# Nanobody substitutions against a death-on-curing family toxin

The target is a type II toxin-antitoxin system death-on-curing family toxin.

Target sequence: MSEPHWIARNVADAIHQDQLKRHGGRAGVRDENAIESALARPRNKFSYSMRAKVWELAAAYGYGLARNHGYTDGNKRVAFAVMYTFLGLNGWHLRVSEPEVVVVVTDLAAGEITEPALAKWLKAHGVPEKG

Starting nanobody, numbered sequentially along the chain: QVQLQESGGGLVQAGGSLRLSCAKSGRSLISYMIGWFRQAPGKEREFVAAINGLSLETNYADSVKGRFTILRDKGMNTAYLQMNSLEPEDTAVYYCAARRLKRGGSGEYDFWGQGTQVTVSS

Modelled complex:
């Protein structure tokens, strides 16, 4: 695939602030390197394979953010919101219920969902944006 | 602790339909592979169908393709096996089984229900 539009650090932070505003939680960064590592993960994957699919790159964002715990609060919500936003920037919309999202990100954070499995989940619920 | 409970078995005439249910206690089915297996008297247990609870990808044994459909409900704690065009050869005890997706690899199932009898009369 061609190079996607990436989520920059300032965009991830804005998403985090928005999630705190909507759902509560403490602001701040627990581990700076954890956030940077999570955001680098999809770029690194793309650099190794130009054949990486958009949902695989989105899953790399979500896996890294949920597992690395870089923000003080809201890591699970940020993980989903970043995946959703990345897919949207790159022509895809997720059609999935909020209850299912909650279960998936909870299981992801608990280590029950691998990155490849998360990618398949995104693919199963992704639809192309309207023309 | 994972517990699986099958229901919906019974007696049906050839050509009929039946829906089996597999209810899982505790966590949802979403991070599991869910399978149906069957064992007729004097025969080995055989694979029938499986669904990935997360991706919803399905697999079927050749003998049931086009007749059986495996589904996961939207509540994410129950899987179904819809069995149509039943034949006497489908008579067996049907078992629901599950394994965690994170195990990967071999496809061996860790959690099994007690089974439900399906009898198809000619």
């Amino acid at each position: 695939m061609s190079e996607p539009h990436w989520i920059a650090r300032n965009v991830a932070d804005a998403i985090h602030q928005d999630q705190l505003k909507r759902h509560g939680g403490r602001a701040g960064v627990r581990d700076e390197n954890a956030i940077e590592s999570a955001l680098a993960r999809p770029r690194n994957k793309f650099s190794y394979s130009m054949r990486a699919k958009v949902w695989e790159l989105a899953a790399a964002y979500g896996y890294g953010l949920a597992r690395n715990h870089g923000y003080t609060d809201g890591n699970k919500r940020v993980a989903f919101a970043v995946m959703y936003t990345f897919l949207g920037l790159n022509g895809w919309h997720l059609r999935v219920s909020e209850p299912e999202v909650v279960v998936v990100v909870t299981d992801l954070a608990a280590g029950e969902i691998t990155e490849p499995a998360l990618a398949k989940w995104l693919k199963a619920h992704g639809v192309p944006e309207k023309g | 602790q994972v517990q699986l409970q099958e229901s919906g078995g019974g007696l049906v005439q050839a050509g009929g339909s039946l829906r089996l249910s597999c209810a899982k206690s505790g966590r949802s089915l979403i991070s599991y592979m869910i399978g149906w297996f069957r064992q007729a008297p004097g025969k080995e247990r055989e694979f029938v169908a499986a669904i990935n609870g997360l991706s919803l990808e399905t697999n079927y044994a050749d003998s049931v393709k086009g007749r059986f459909t495996i589904l996961r409900d939207k509540g994410m704690n129950t899987a179904y096996l819809q069995m149509n065009s039943l034949e006497p050869e489908d008579t067996a005890v049907y078992y629901c089984a599950a394994r965690r997706l994170k195990r990967g690899g071999s496809g061996e199932y860790d959690f099994w229900g007690q089974g439900t009898q399906v009898t198809v009369s000619s």

All structures and binding effects described here are computed, not measured.

## Serine 31 to threonine, leucine 54 to histidine, arginine 100 to glutamine

The binder's Ser31 (CDR1) hydrogen-bonds to target Asp107, Leu54 (CDR2) packs against target Ile113, Ala117 and Trp121, and Arg100 (CDR3) forms a salt bridge with target Glu112. With all three replaced, predicted binding falls sharply. No reliable pose emerges, and no single substitution can be blamed. The starting design remains the incumbent, the best so far.

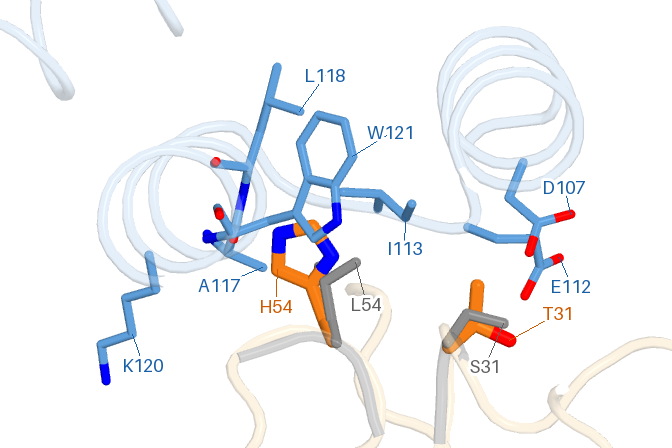
Leucine 54 to histidine and serine 31 to threonine, overlaid on the incumbent's pose near target Asp107, Ile113 and Trp121, with old side chains gray, new ones orange and target residues blue. Here and below, any dashes link polar atoms that lie close in one sampled model; some don't hold up in repeat predictions, and the text doesn't count them.

## Glycine 105 to proline

The binder's Gly105, in CDR3, has no lasting contact with the target. Proline seems to leave predicted affinity about intact. It makes no steady contact either, and the loop apparently tolerates a stiffer backbone here. The incumbent keeps its glycine.

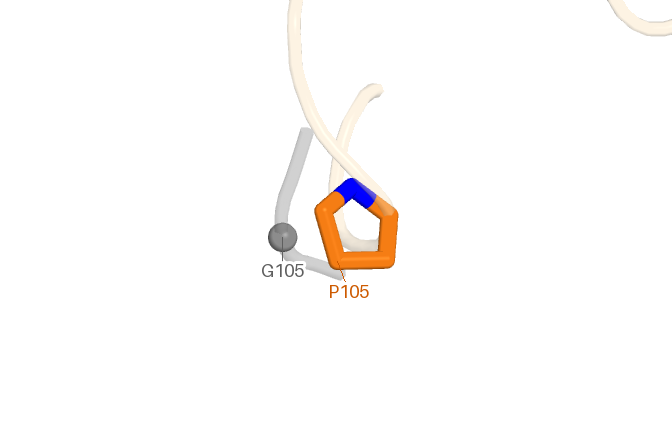
Glycine 105 to proline, with no target residue close enough to draw.

## Serine 28 to glycine, serine 55 to valine, glutamate 108 to glycine

On the binder, Ser28 (CDR1) grazes target Val103, Ser55 (CDR2) grazes target Lys120 and Ala124, and Glu108 (CDR3) has no steady contact. The triple variant shows improved predicted binding and becomes the incumbent. Neither glycine engages the target, while Val55 packs against Lys120 and Trp121. A nonpolar side chain plausibly suits the lysine's hydrocarbon stem and the tryptophan ring, though its contribution is not isolated.

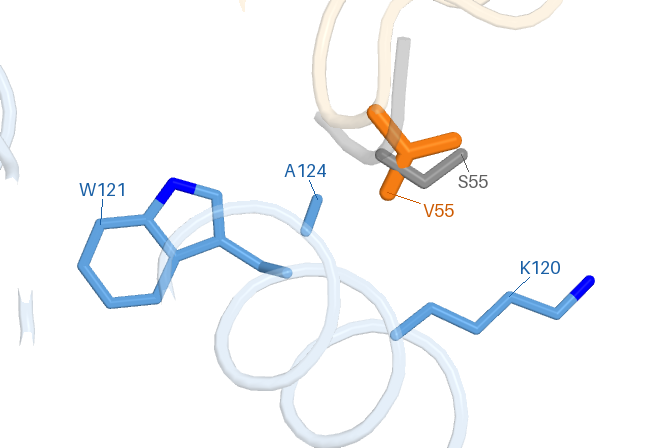
Serine 55 to valine beside target Lys120, Trp121 and Ala124.

## Glutamate 57 to arginine

The binder's Glu57 (CDR2) only brushes target Lys120 in the incumbent, though they form a salt bridge in the starting design. With arginine, predicted binding goes down steeply, and the candidate is dropped. It has no dependable pose, possibly because a positive charge beside the lysine turns attraction into repulsion.

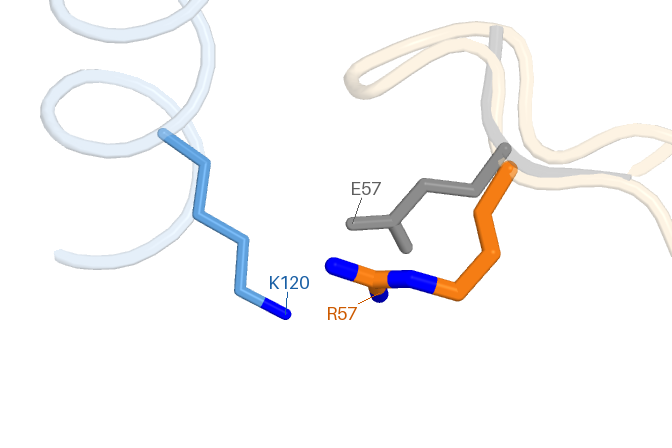
Glutamate 57 to arginine, overlaid on the incumbent's pose near target Lys120.

## Leucine 54 to phenylalanine

The binder's Leu54 rests on the hydrophobic patch of target Ile113, Ala117 and Trp121. Phenylalanine seems to diminish predicted affinity greatly, so leucine stays. The complex cannot be modelled with confidence. The ring is nonpolar too, which suggests that its bulk or shape is the difficulty.

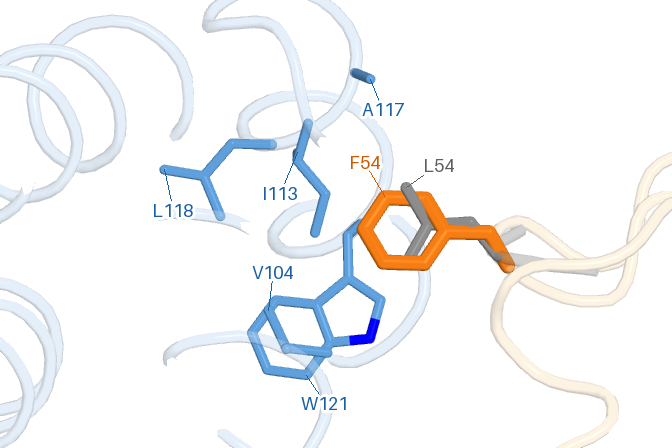
Leucine 54 to phenylalanine among target Val104, Ile113, Ala117 and Trp121.

## Arginine 100 to serine

The binder's Arg100 pairs with target Glu112. The serine variant shows reduced predicted binding and is set aside. Ser100 hardly reaches the glutamate, and the loss probably reflects a short, neutral side chain's inability to keep the salt bridge.

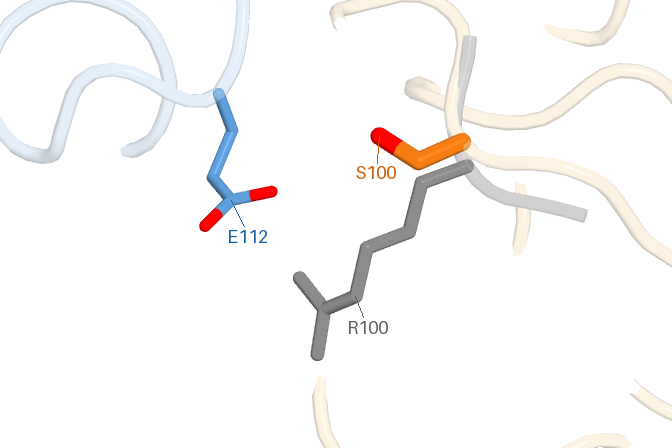
Arginine 100 to serine near target Glu112.

## Arginine 27 to tryptophan, leucine 54 to aspartate, arginine 100 to asparagine

The binder's Arg27 (CDR1) and Arg100 form salt bridges with target Asp107 and Glu112 respectively, and Leu54 covers the hydrophobic patch. When all three change, predicted binding drops a long way, and the incumbent stands. No credible pose is found. Losing two charge pairs and placing a carboxylate on a nonpolar surface could each contribute.

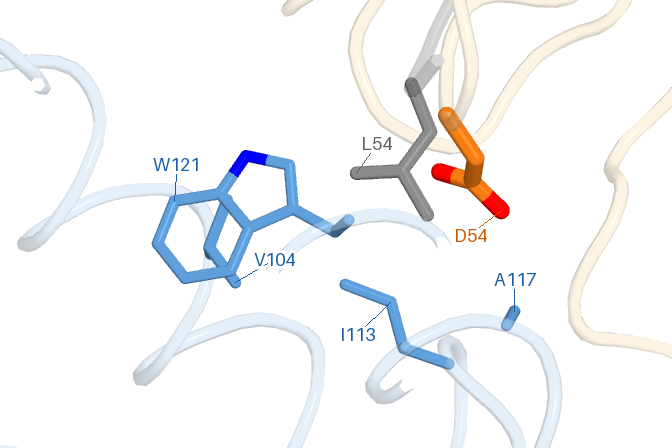
Leucine 54 to aspartate, overlaid on the incumbent's pose near target Val104, Ile113, Ala117 and Trp121.

## Serine 31 to threonine

The hydroxyl-bearing Ser31 of the binder hydrogen-bonds to target Asp107. Threonine, on its own this time, seems to weaken predicted affinity severely and is not kept. Thr31 retains the hydrogen bond and adds packing against Asp107 and target Ile113, so lost contacts do not explain the result. Its extra methyl group may crowd a tight site.

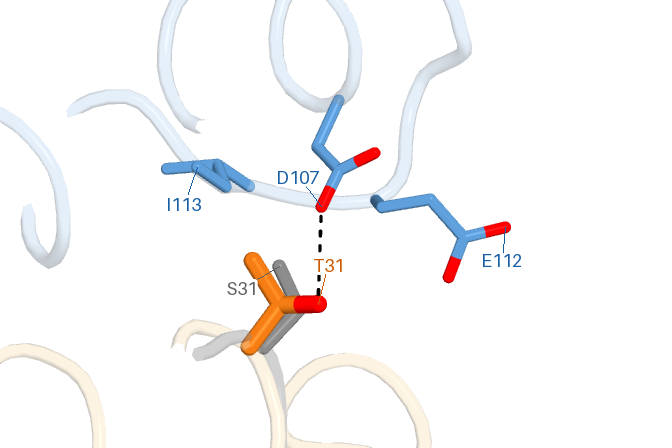
Serine 31 to threonine beside target Asp107, Glu112 and Ile113.

## Serine 31 to glycine

This substitution removes the binder side chain that bonds to target Asp107. The glycine variant shows greatly reduced predicted binding, and serine stays. The pose is uncertain. Taken with threonine, this suggests that the site needs both a hydroxyl and a small side chain.

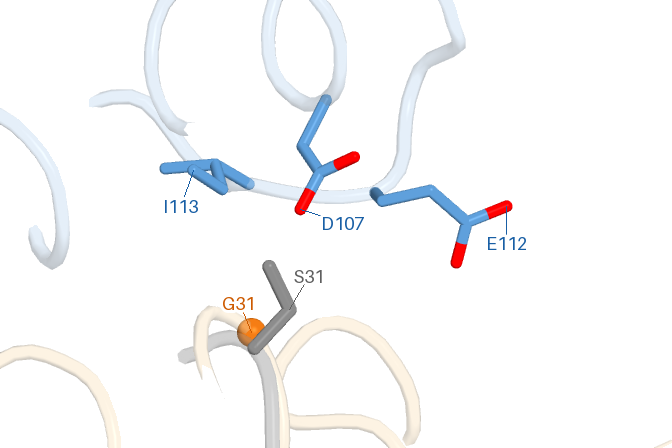
Serine 31 to glycine near target Asp107, Glu112 and Ile113.

## Arginine 27 to isoleucine, isoleucine 30 to lysine, valine 55 to tryptophan

The binder's Arg27 pairs with target Asp107, Ile30 (CDR1) lies against target Glu100, Val103 and Val104, and Val55 against target Lys120 and Trp121. Predicted binding goes down heavily with these substitutions, and none is kept. No trustworthy pose results. The lost salt bridge, a charge beside two valines and the added bulk at position 55 are all possible causes.

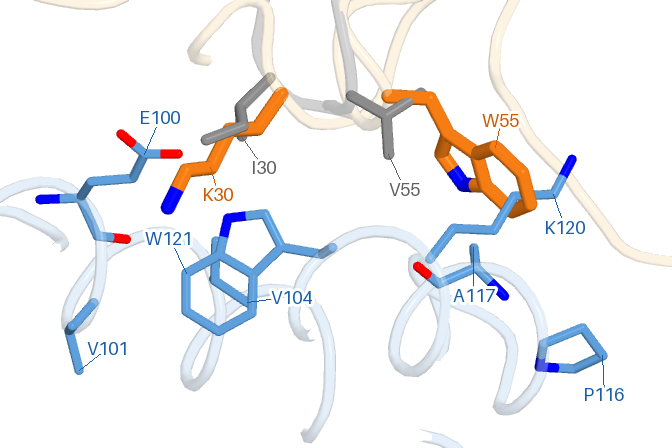
Valine 55 to tryptophan and isoleucine 30 to lysine, overlaid on the incumbent's pose near target Glu100, Val104, Lys120 and Trp121.

## Arginine 103 to aspartate

The binder's Arg103, in CDR3, makes no persistent contact with the target. Aspartate seems to enhance predicted affinity, and this candidate becomes the incumbent. Asp103 makes no steady contact either, so direct interactions do not account for the gain. The charge reversal might influence the conformation of a loop rich in basic residues.

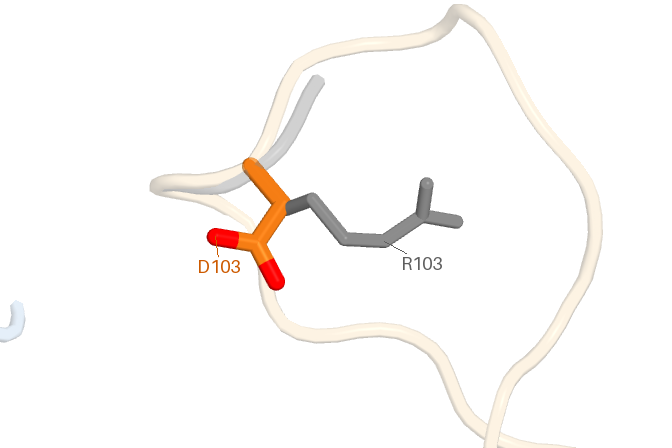
Arginine 103 to aspartate, with no target residue close enough to draw.

## Leucine 29 to isoleucine

The binder's Leu29, in CDR1, has no stable contact with the target. The isoleucine variant shows improved predicted binding and takes over as incumbent. Ile29 also stays off the target, leaving the gain unexplained by contacts. Its branching near the backbone may help position the neighboring Ile30 and Ser31.

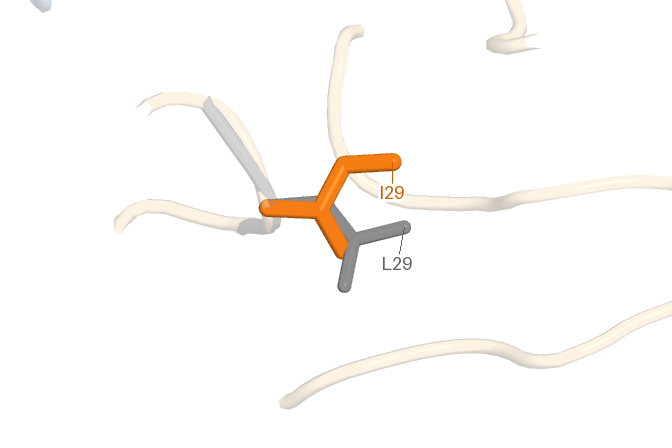
Leucine 29 to isoleucine, with no target residue close enough to draw.

## Isoleucine 30 to leucine

The binder's Ile30 sits on a target helix, against Glu100, Val103 and Val104. With leucine, predicted binding goes down, and isoleucine is retained. Leu30 touches the same three residues, so the difference may lie in how closely each isomer fits the surface.

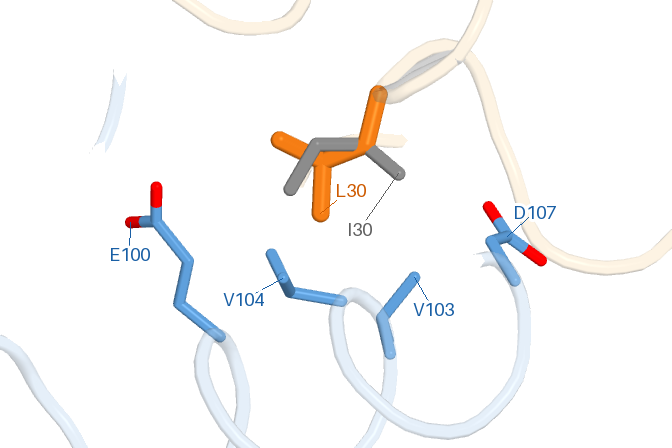
Isoleucine 30 to leucine against target Glu100, Val103 and Val104.

## Isoleucine 30 to threonine

Here a smaller, polar residue replaces the binder side chain covering target Glu100, Val103 and Val104. Threonine seems to diminish predicted affinity and is not adopted. Thr30 gains a hydrogen bond to target Asp107 but keeps only Val103 as a packing partner. The new bond apparently does not repay the lost nonpolar contact.

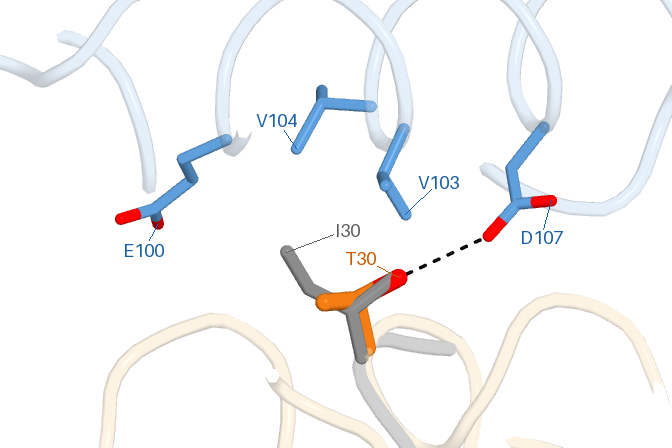
Isoleucine 30 to threonine near target Glu100, Val103, Val104 and Asp107.

## Serine 31 to aspartate, leucine 54 to methionine, arginine 100 to histidine

These binder positions hold, in order, the hydrogen bond to target Asp107, the packing on the hydrophobic patch and a salt bridge to target Glu112. The variant shows much lower predicted binding, leaving the incumbent in place. It cannot be positioned reliably. Asp31 may repel Asp107, and histidine is shorter than arginine and mostly neutral, but these effects cannot be separated.

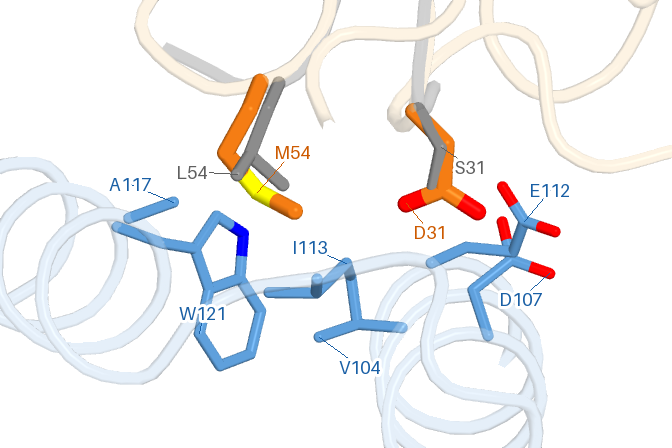
Leucine 54 to methionine and serine 31 to aspartate, overlaid on the incumbent's pose near target Asp107, Ile113, Ala117 and Trp121.

## Leucine 54 to methionine

The binder's Leu54 contacts target Ile113, Ala117 and Trp121. With methionine as the only change, predicted binding falls markedly, and leucine stays. Met54 keeps all three partners and also reaches target Val104, so the contacts alone do not explain the drop. As with phenylalanine, the likely issue is shape: a long, flexible chain may fit less well than a compact, branched one.

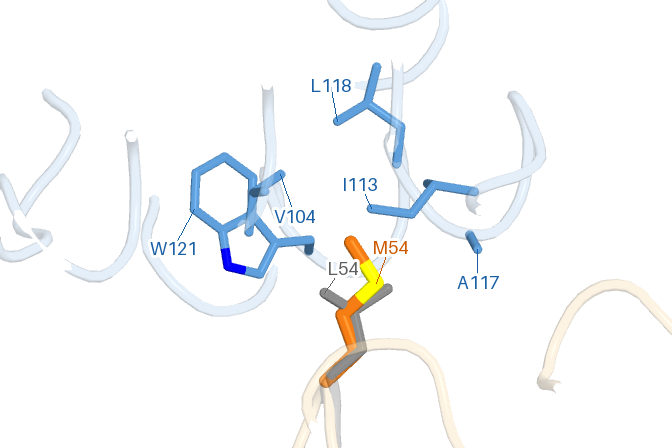
Leucine 54 to methionine among target Val104, Ile113, Ala117 and Trp121.

## Arginine 27 to glutamine, serine 31 to proline, leucine 54 to phenylalanine

In the incumbent, Arg27 leans on target Thr106 and pairs with target Asp107, Ser31 bonds to the same aspartate, and Leu54 fills the hydrophobic patch. The combination seems to cut predicted affinity drastically and is discarded. No convincing pose is obtained. Phenylalanine alone already carries a large predicted penalty, and weakening the polar grip on Asp107 may add to it.

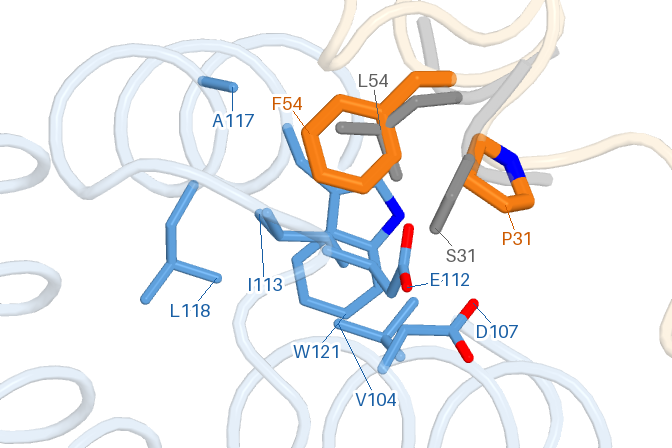
Leucine 54 to phenylalanine and serine 31 to proline near target Asp107, Ile113, Ala117 and Trp121.

## The resulting design and what the target favors

The best design overall carries serine 28 to glycine, leucine 29 to isoleucine, serine 55 to valine, arginine 103 to aspartate and glutamate 108 to glycine. Its predicted binding is far better than the starting design's, and its interface is modelled with confidence.

Final sequence: QVQLQESGGGLVQAGGSLRLSCAKSGRGIISYMIGWFRQAPGKEREFVAAINGLVLETNYADSVKGRFTILRDKGMNTAYLQMNSLEPEDTAVYYCAARRLKDGGSGGYDFWGQGTQVTVSS

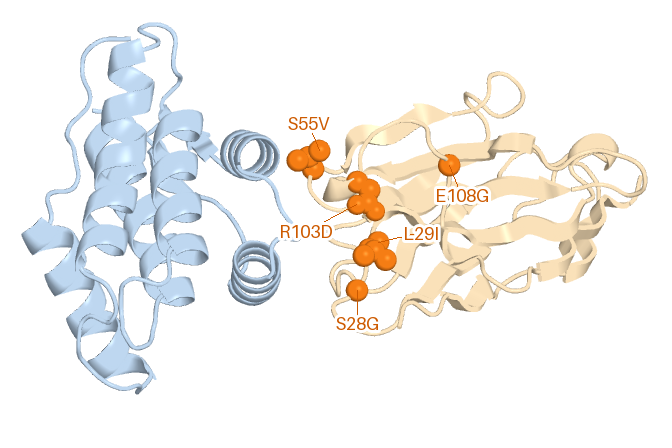
The whole final complex, with the target pale blue, the binder pale orange and side chains that differ from the start as orange spheres.

The predictions favor closely fitting aliphatic side chains on the target's nonpolar surfaces. Binder Ile30 covers target Glu100, Val103 and Val104, binder Leu54 covers target Ile113, Ala117 and Trp121, and binder Val55 adjoins target Lys120 and Trp121.

Around these, the models favor complementary polar groups. Target Asp107 takes a salt bridge from binder Arg27 and a hydrogen bond from the small Ser31. Target Glu112 pairs with binder Arg100 and Lys102, and target Lys120 with binder Glu57. The framework's Arg72 pairs with target Glu100, while its Met76 packs against target Pro99 and Glu100. Lys102, Arg72 and Met76 are untested, and Arg27 is changed only in combinations.

The predictions argue against a positive charge at binder position 57, losing the arginine at 100, and even conservative substitutions at 30, 31 and 54, where added contacts do not mean better computed binding. They favor preserving this core and varying nearby loop positions, as with Ile29 and Asp103.